Engineer: The surface this nanobody covers on its target, the quinol monooxygenase YgiN, spans helices, neighbouring strands and a loop.

The target sequence: MKITRHRYTVKPAFVEQNRQNLAEFIAALAATSTPGLSYRVFLEEDGQTFLHLVTSEDDPSAVITGLPSFKKFQSELLASAPVLRPDQVSMSLIATSGESFR

The starting binder, numbered sequentially rather than by antibody convention: QVQLQESGGGLVQPGGSLRLSCAASGFTLSDYSMSWVRQAPGEGREWVSYIDADDGEKYYADSVKGRFTIARDNVKNTLYLLMDSLKSDDTAVYYCARPSGERGSIFAWLQATVWGQGTQVTVSS

Modelled complex:
């Protein structure tokens, strides 16, 4: 099981558009019914920092990058000139008490 | 060895033009979604432009759209940034950047691991 975290901060004017683009991308990803893939997106309390938590059995890159809605999300995020941070982190699950999110 | 080397920066007056070059060695440039990134004094790095490896689509930050053009020459293994109508706000060190993963990596443009040393662009009235 591969777990990856991606984190980035957008400018205030782009937050709502980024949320809309992500909703479209995640809906399209869900429709692929890719086994063993979980993709969760969080907005931190600053209202501008997004965190993507991706858990997969196999490398999900080809599935994700092949989606037109992912390409739209990516291109519009880049056009907004986000504050760049080198912030991809591979992680291991070491403990859990359950699987629910609120 | 994988390397990127920027050149073509300099001092230019507002409204002027420059062409930046980024020579790549140790890898085939067209296999990667390449970016131009800039950093003004005392600021974080700002993404400027991106060219997609798969379909060659070109993307620009809103601040440079219509003024800058990204291009690549696959024969020379070189990335270019053509900058027109330069403004004082364009003053920065410009870097070309390659992502850590090969074609198809998600968020490759956020996770560049190969950077050039940068070339200084100064727009001064």
């Amino acid at each position: 099981m591969k777990i990856t975290r991606h984190r980035y901060t957008v400018k205030p004017a782009f937050v709502e558009q980024n949320r809309q683009n992500l909703a479209e991308f995640i809906a399209a990803l869900a429709a692929t019914s890719t086994p063993g893939l979980s993709y969760r997106v969080f907005l931190e309390e600053d209202g501008q920092t997004f965190l993507h938590l991706v858990t997969s059995e196999d490398d999900p890159s080809a599935v994700i990058t092949g989606l037109p809605s992912f390409k739209k999300f990516q291109s519009e995020l880049l056009a907004s000139a986000p504050v760049l941070r080198p912030d991809q982190v591979s992680m291991s699950l070491i403990a859990t008490s359950g699987e629910s999110f609120r | 060895q994988v390397q990127l080397q920027e050149s073509g920066g300099g001092l230019v007056q507002p409204g002027g033009s420059l062409r930046l070059s980024c020579a790549a060695s140790g890898f085939t440039l067209s296999d990667y979604s390449m970016s131009w990134v800039r950093q003004a004094p005392g600021e974080g790095r700002e993404w400027v432009s991106y060219i997609d490896a798969d379909d060659g689509e070109k993307y620009y930050a809103d601040s440079v759209k219509g003024r800058f053009t990204i291009a690549r020459d696959n024969v020379k293994n070189t990335l270019y940034l053509l900058m027109d109508s330069l403004k004082s706000d364009d003053t920065a060190v410009y870097y070309c950047a390659r992502p850590s993963g090969e074609r198809g990596s998600i968020f490759a443009w956020l996770q560049a691991t190969v950077w050039g040393q940068g070339t200084q662009v100064t727009v001064s009235s």

Analyst: Every structure and binding outcome here is computed, and none is measured.

Engineer: The first mutant makes the binder changes Y50K, G104L, F107P and L110W. Tyr50 and Gly104 only graze the target, Phe107 rests against its His6, His52 and Phe73, and Leu110 meets its Tyr8. Hypothetically, is binding worse or better?

Analyst: Worse, by prediction, with no reliable pose. Proline may distort the CDR3 loop, but the changes can't be judged separately. The start remains the running best.

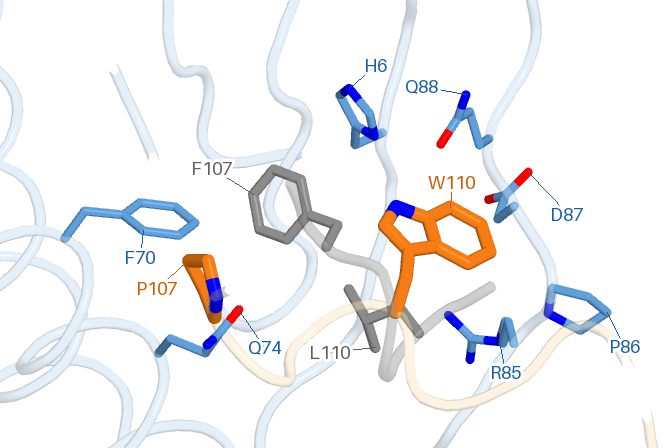
L110W and F107P overlaid on the earlier pose, with old side chains gray, new ones orange, and target residues including His6, Phe70 and Arg85 blue. Here and below, any dashes link polar atoms that lie close in one sampled model; a bond that most other predictions lack is treated as absent in the text.

Engineer: Next come Y50P, Y59N, I106T and Q111H. Tyr50 brushes target Gln74 and Leu78, Tyr59 meets Ser75, Ile106 contacts a patch including Ile64 and Phe70, and Gln111 hydrogen-bonds to Gln88. True or false: these changes cost binding.

Analyst: True, predicted binding falls. No dependable pose emerges, though proline could plausibly disturb the binder's strand at position 50.

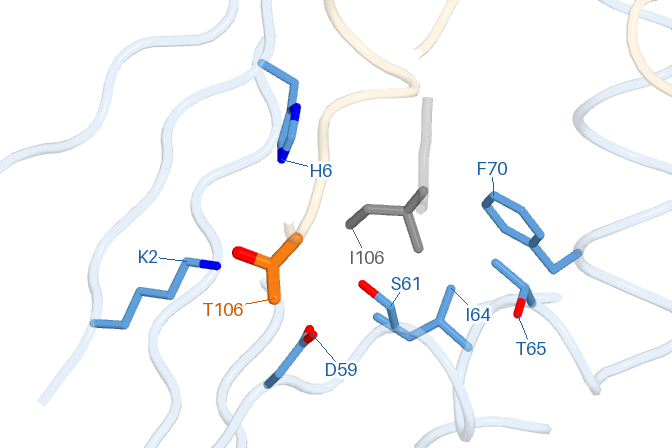
I106T overlaid on the earlier pose, near target Ser61, Ile64 and Phe70.

Engineer: I106Q, F107Q, L110M and Q111A replace side chains touching target Ile64, Phe73, Tyr8 and Gln88, respectively. Would you keep this mutant or drop it?

Analyst: Drop it; modelled binding suffers, and its placement is uncertain. Polar glutamines may be a poor match for that largely hydrophobic patch.

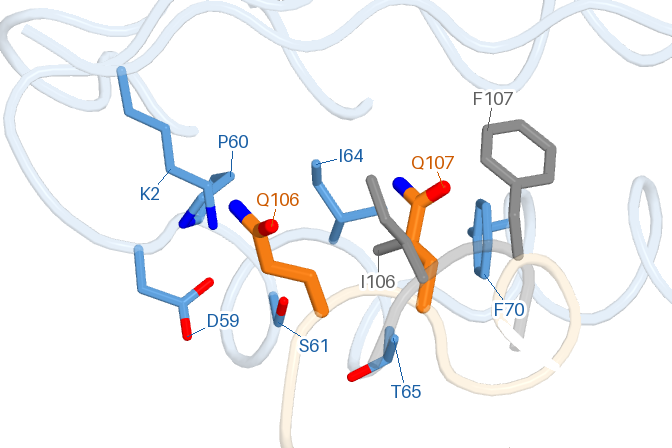
I106Q and F107Q overlaid on the earlier pose, near target Ile64, Thr65 and Phe70.

Engineer: G101E replaces a CDR3 glycine with no steady target contact. Does it show enhanced affinity over the running best?

Analyst: Yes, predicted affinity is enhanced, making this the running best. Glu101 has no stable partner either, while binder Trp109 trades packing against target Gln74 for Pro82. Replacing glycine might restrain the loop, but the contacts don't establish why it helps.

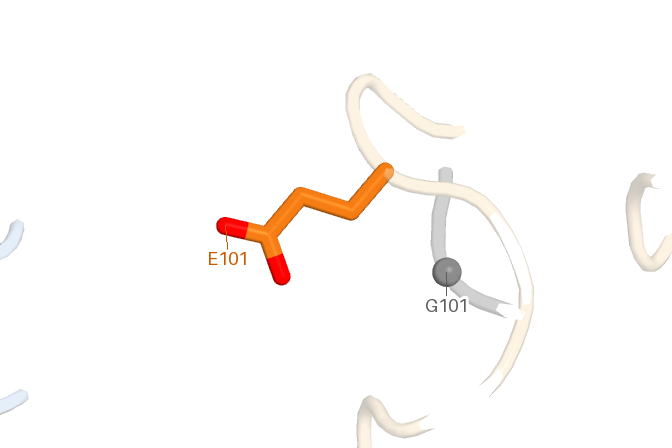
G101E, with no target residue close enough to draw.

Engineer: Binder Tyr59 now lies against target Ser75 and Leu78, and Trp109 against Leu77, Leu78, Pro82 and Leu84. What's the likely effect of Y59K with W109Y?

Analyst: Likely a large loss in binding, with no trustworthy pose predicted. Both changes reduce aromatic surface near target Leu78, which may leave this hydrophobic stretch poorly covered.

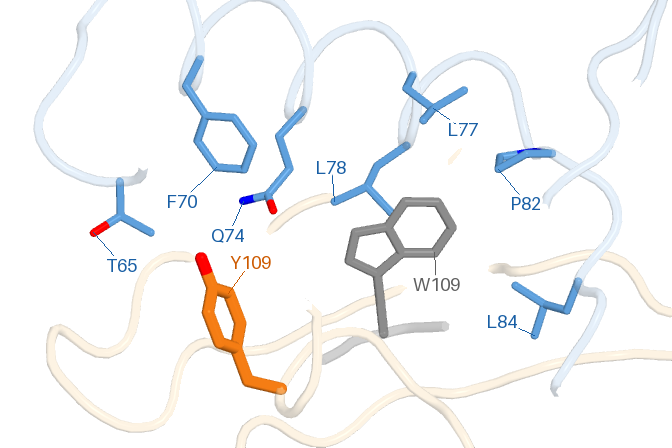
W109Y overlaid on the earlier pose, near target Leu77, Leu78, Pro82 and Leu84.

Engineer: Y59G alone removes the ring lying on target Ser75 and Leu78. Would it outcompete the running best?

Analyst: No, it is expected to lose. Gly59 only skims Leu78, and binder Trp109 slips from target Pro82 back to Gln74. The ring probably supplies packing that glycine cannot.

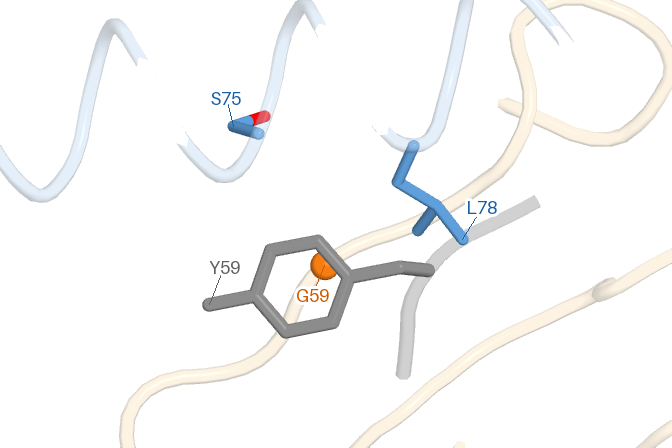
Y59G beside target Ser75 and Leu78.

Engineer: Consider Y50I, I106L, F107M and L110H. On the target, Tyr50 touches Leu78, Ile106 touches Ser61 and Ile64, Phe107 sits among His6, His52 and Phe73, and Leu110 meets Tyr8. Would binding be worse or better?

Analyst: Worse in the prediction, which finds no convincing pose. Most replacements stay hydrophobic, so shape may matter, or the polar histidine may be responsible.

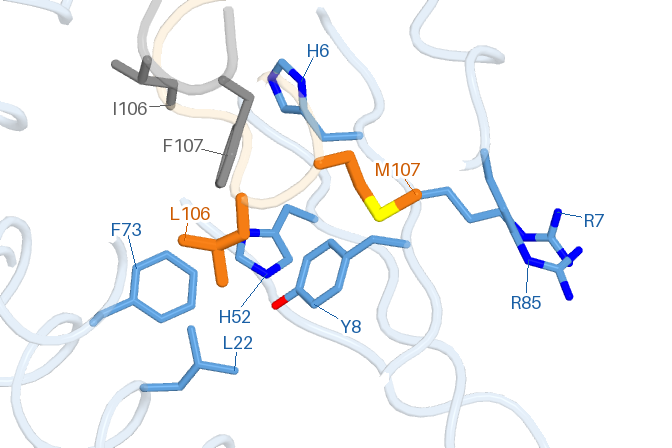
I106L and F107M overlaid on the earlier pose, near target His6, His52 and Phe73.

Engineer: Binder Gly104 makes a backbone hydrogen bond to target Ser61, while Ala112 has no lasting contact. True or false: G104S with A112E costs binding.

Analyst: True, and the computed loss is large. Without a settled pose the cause is unclear; the loop may miss glycine's flexibility or tolerate a negative charge at 112 poorly.

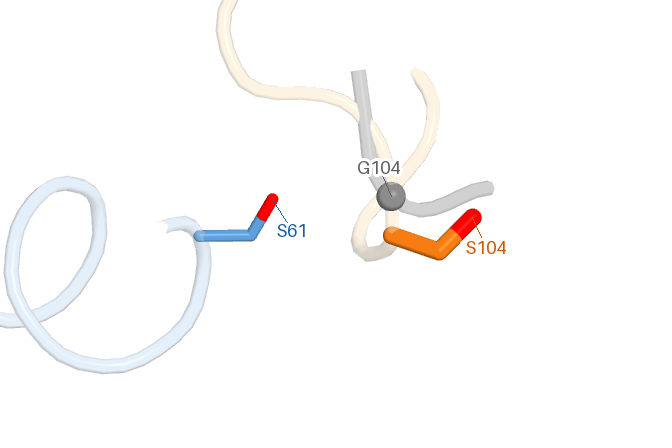
G104S beside target Ser61.

Engineer: A108G trims a CDR3 alanine that has no consistent target partner. Keep it or drop it?

Analyst: Drop it; predicted binding suffers. Gly108 finds no partner either, and the pose moves. CDR3 gains some packing, but binder Glu46 loses its salt bridge to target Lys11, Asp62 its backbone bond to Ala79, and Tyr59 its contact with Leu78. Alanine may help hold the loop's shape.

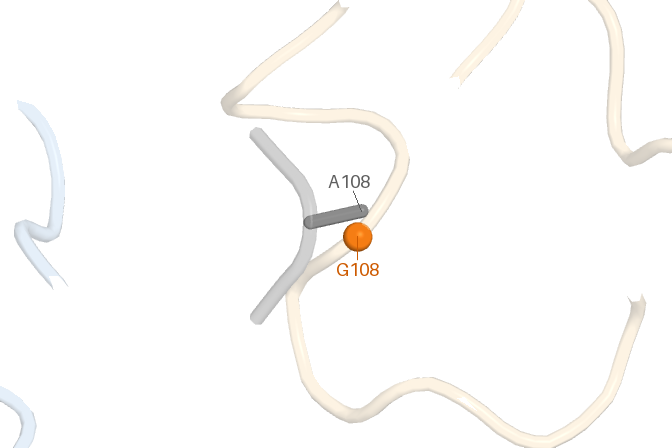
A108G, with no target residue near enough to show.

Engineer: I106T and L110F alter the isoleucine on target Ser61 and Ile64 and the leucine on Tyr8. Is affinity enhanced over the running best?

Analyst: No, modelled affinity is diminished. Thr106 meets target Ile64 and Phe70, while Phe110 leaves Tyr8 for Leu77, Arg85 and Pro86. The binder shifts, losing its links to target Lys11 and Ala79. The ring may be too bulky for leucine's place, though neither change is isolated.

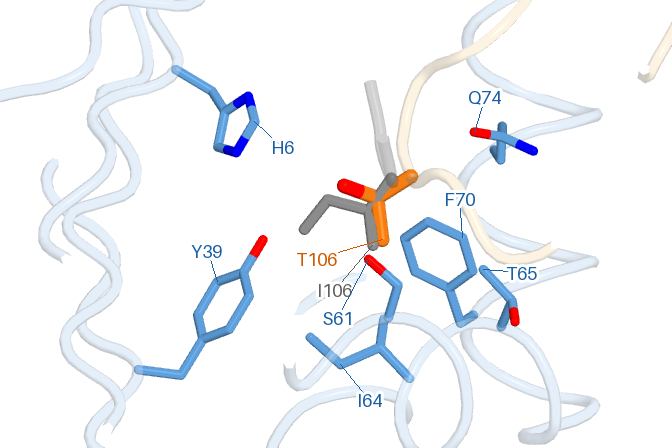
I106T near target Ser61, Ile64 and Phe70.

Engineer: Now E101G, G104K, A108G and L110A. Glu101 and Ala108 lack steady contacts, Gly104 bonds to target Ser61, and Leu110 leans on Tyr8. What's the likely effect?

Analyst: Likely a loss in binding, with no clear pose predicted. Added glycines could loosen the loop, and alanine may be too short to reach target Tyr8.

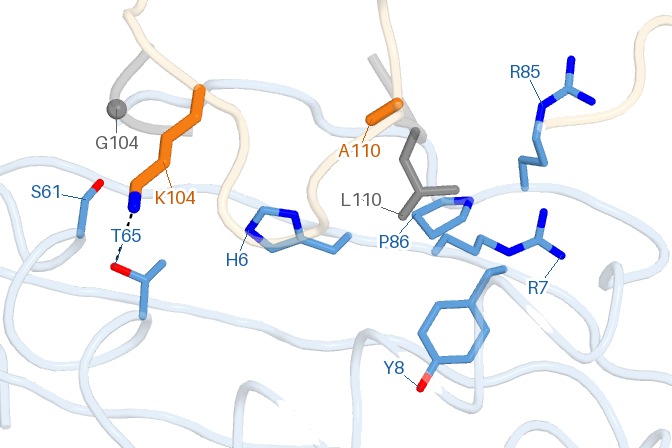
L110A and G104K near target Tyr8, Ser61 and Thr65.

Engineer: F107V and L110E replace the ring against target His6, His52 and Phe73 and the leucine against Tyr8. Would this mutant outcompete the running best?

Analyst: No, it is predicted to lose, and its position is unresolved. Burying glutamate's charge is probably costly, and valine may underfill the ring's space.

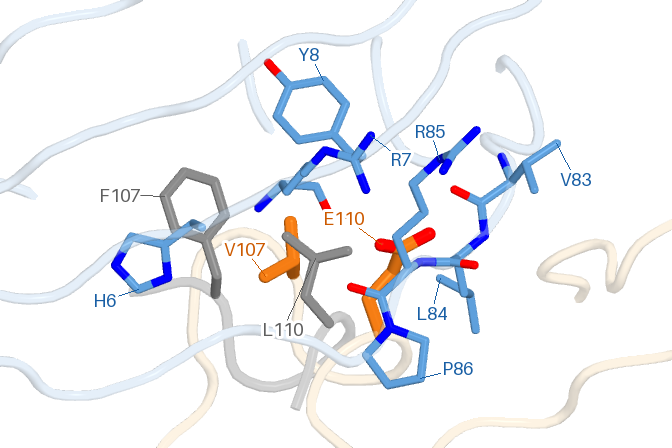
F107V and L110E overlaid on the earlier pose, near target His6, Tyr8 and Leu84.

Engineer: F107L replaces that same ring, and Q111N shortens the glutamine bonded to target Gln88. Hypothetically, does the pair make binding worse or better?

Analyst: Better, as computed, so it becomes the running best. Leu107 keeps target His6 and Phe73 and exchanges His52 for Phe70 and Gln74. Asn111 hydrogen-bonds to target His6, Glu101 gains a salt bridge to Lys2, and Trp109 regains Gln74, though Tyr59 leaves Ser75. Position 107 apparently needs no aromatic ring, but either change could drive the gain.

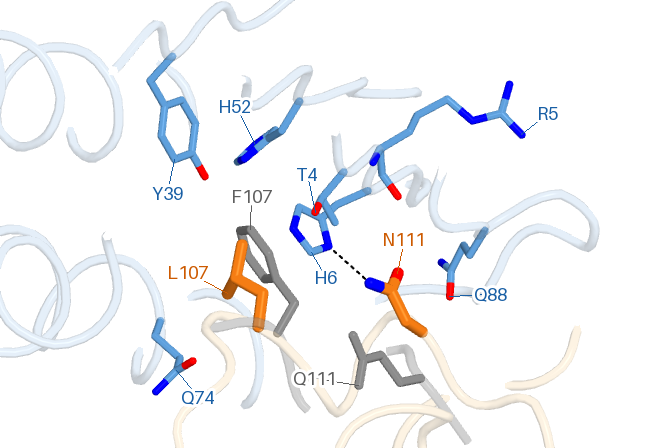
F107L and Q111N near target His6, His52, Gln74 and Gln88.

Engineer: Take G104K, I106T, N111R and A112L. Gly104 bonds to target Ser61, Ile106 touches Ser61 and Ile64, Asn111 bonds to His6, and Ala112 has no regular partner. True or false: this costs binding.

Analyst: False; it gains predicted binding and becomes the running best. Arg111 lies along target Thr4, His6 and Gln88, and Thr106 meets Ile64 and Phe70. Lys104 merely grazes target Ser61, as Leu112 does Leu84, while binder Tyr50 and Trp115 lose packing. Arginine's reach across the strands may help. G104K and I106T also appear in losing mutants, so a group's result doesn't judge each member.

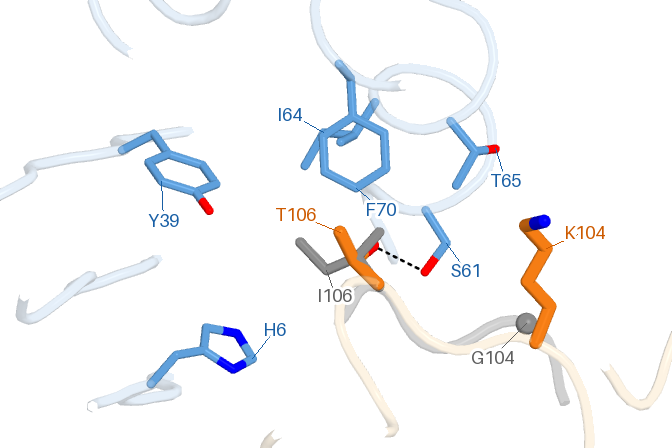
I106T and G104K near target Ser61, Ile64 and Phe70.

Engineer: Binder Leu110 now contacts target His6 and Tyr8, beside Arg111 on Thr4, His6 and Gln88. Would you keep L110I with R111A, or drop it?

Analyst: Drop it; expected binding suffers badly. Ile110 retains only target Tyr8, and Ala111 holds nothing steadily. Uncovering the strands probably explains the loss, with both changes possibly contributing.

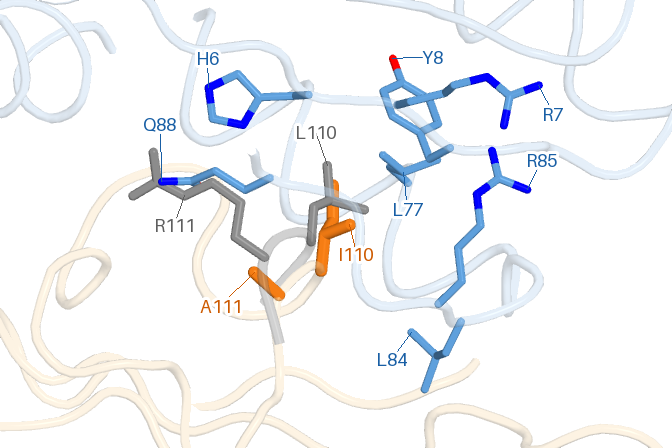
L110I and R111A near target His6, Tyr8 and Gln88.

Engineer: Y50A and S105T alter residues that lightly touch target Leu78 and Ser61, respectively. Does this mutant show enhanced affinity?

Analyst: No, predicted affinity is greatly diminished. Ala50 has no stable contact, while Thr105 meets target Thr65 and makes a backbone hydrogen bond to Gln74. The binder repositions, gaining salt bridges to target Lys71 but losing framework links to Lys11, Ala81 and Leu84. The old residues may support the pose despite their light contacts.

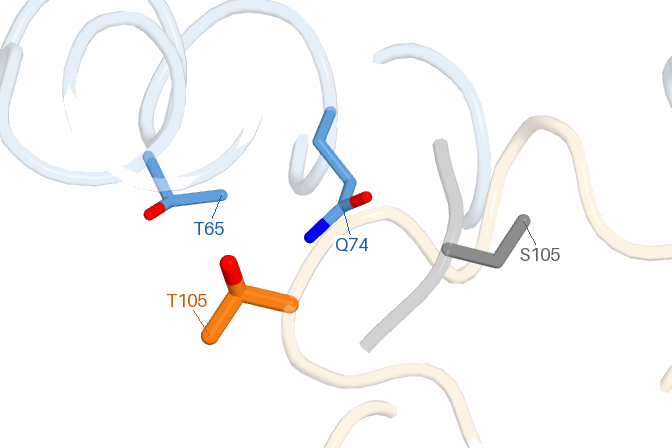
S105T near target Thr65 and Gln74, with the old binder overlaid on the new pose.

Engineer: K104S replaces a lysine that just brushes target Ser61. Would it outcompete the running best?

Analyst: No, the prediction has it losing. Ser104 makes no persistent contact, and so small a difference doesn't explain the result.

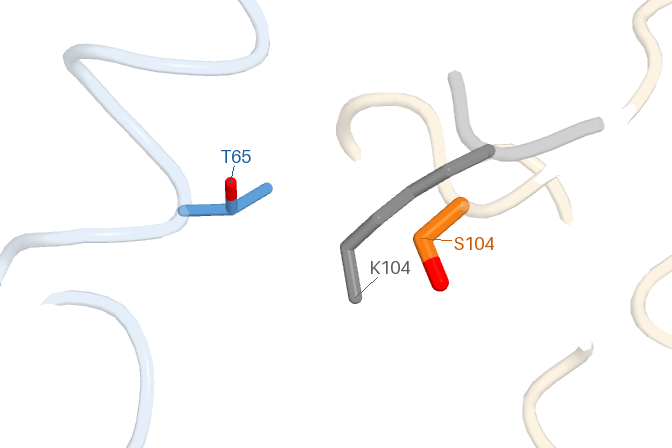
K104S beside target Thr65.

Engineer: Binder Leu107 sits against target His6, Phe70, Phe73 and Gln74. Trp109 hydrogen-bonds to Gln74 and covers Leu77, Leu78, Pro82 and Leu84. What's the likely effect of L107H with W109I?

Analyst: A large predicted loss. His107 hydrogen-bonds to target Tyr39 and Gln74 but leaves Phe73, Ile109 reaches only Leu78, and binder Trp47 loses Leu84. The new polar bonds seemingly can't replace the hydrophobic coverage.

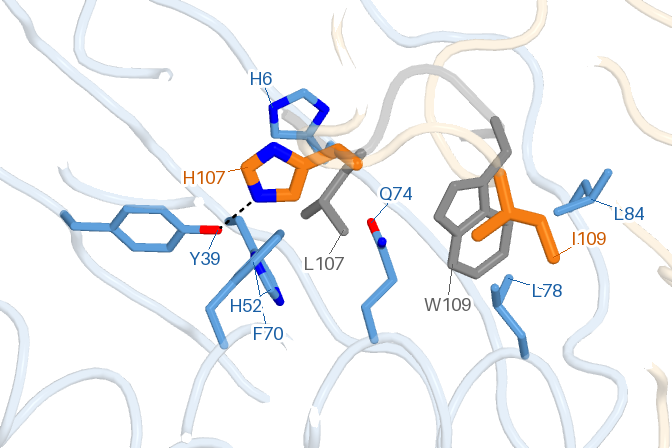
L107H and W109I near target Tyr39, Phe70, Gln74 and Leu78.

Engineer: Which design is best overall?

Analyst: The one carrying G101E, G104K, I106T, F107L, Q111R and A112L relative to the start. Its predicted binding is far better, with moderate confidence in the modelled interface.

Its sequence: QVQLQESGGGLVQPGGSLRLSCAASGFTLSDYSMSWVRQAPGEGREWVSYIDADDGEKYYADSVKGRFTIARDNVKNTLYLLMDSLKSDDTAVYYCARPSEERKSTLAWLRLTVWGQGTQVTVSS

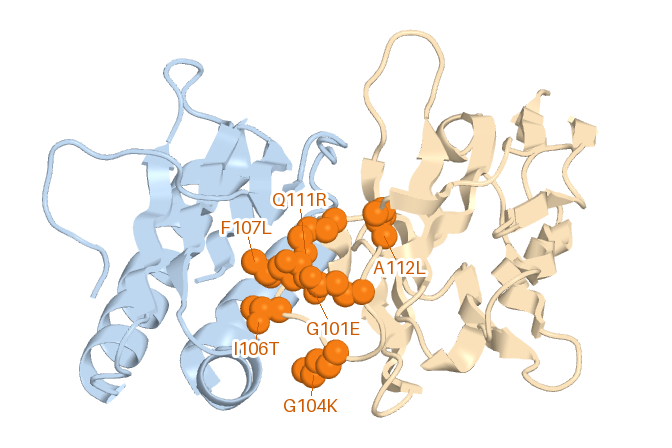
The final complex, with the target pale blue, the binder pale orange, and side chains that differ from the start as orange spheres.

Engineer: What does this target want from a binder?

Analyst: The predictions favor a hydrophobic centre in CDR3: a broad tryptophan at 109 over target Leu77, Leu78, Pro82 and Leu84, leucine at 107 against Phe70 and Phe73, and leucine at 110 against His6 and Tyr8. Around it, they favor a long arginine at 111 across the target's strands and glutamate at 101 near its Lys2, and they accept threonine at 106. Much of this evidence comes from grouped changes, whereas single changes support binder Tyr59, Glu101, Ala108 and lysine over serine at 104.

Outside CDR3, binder Tyr59 and Trp47 cover target Leu78, Glu46 pairs with Lys11, and Arg45, Trp47 and Asp62 bond to the target's backbone. The predictions argue against glycine at 59, 101 or 108, against combinations that shrink 109 or 111 drastically or put polar groups at 107 or 110, and against gaining new contacts at the expense of those framework links.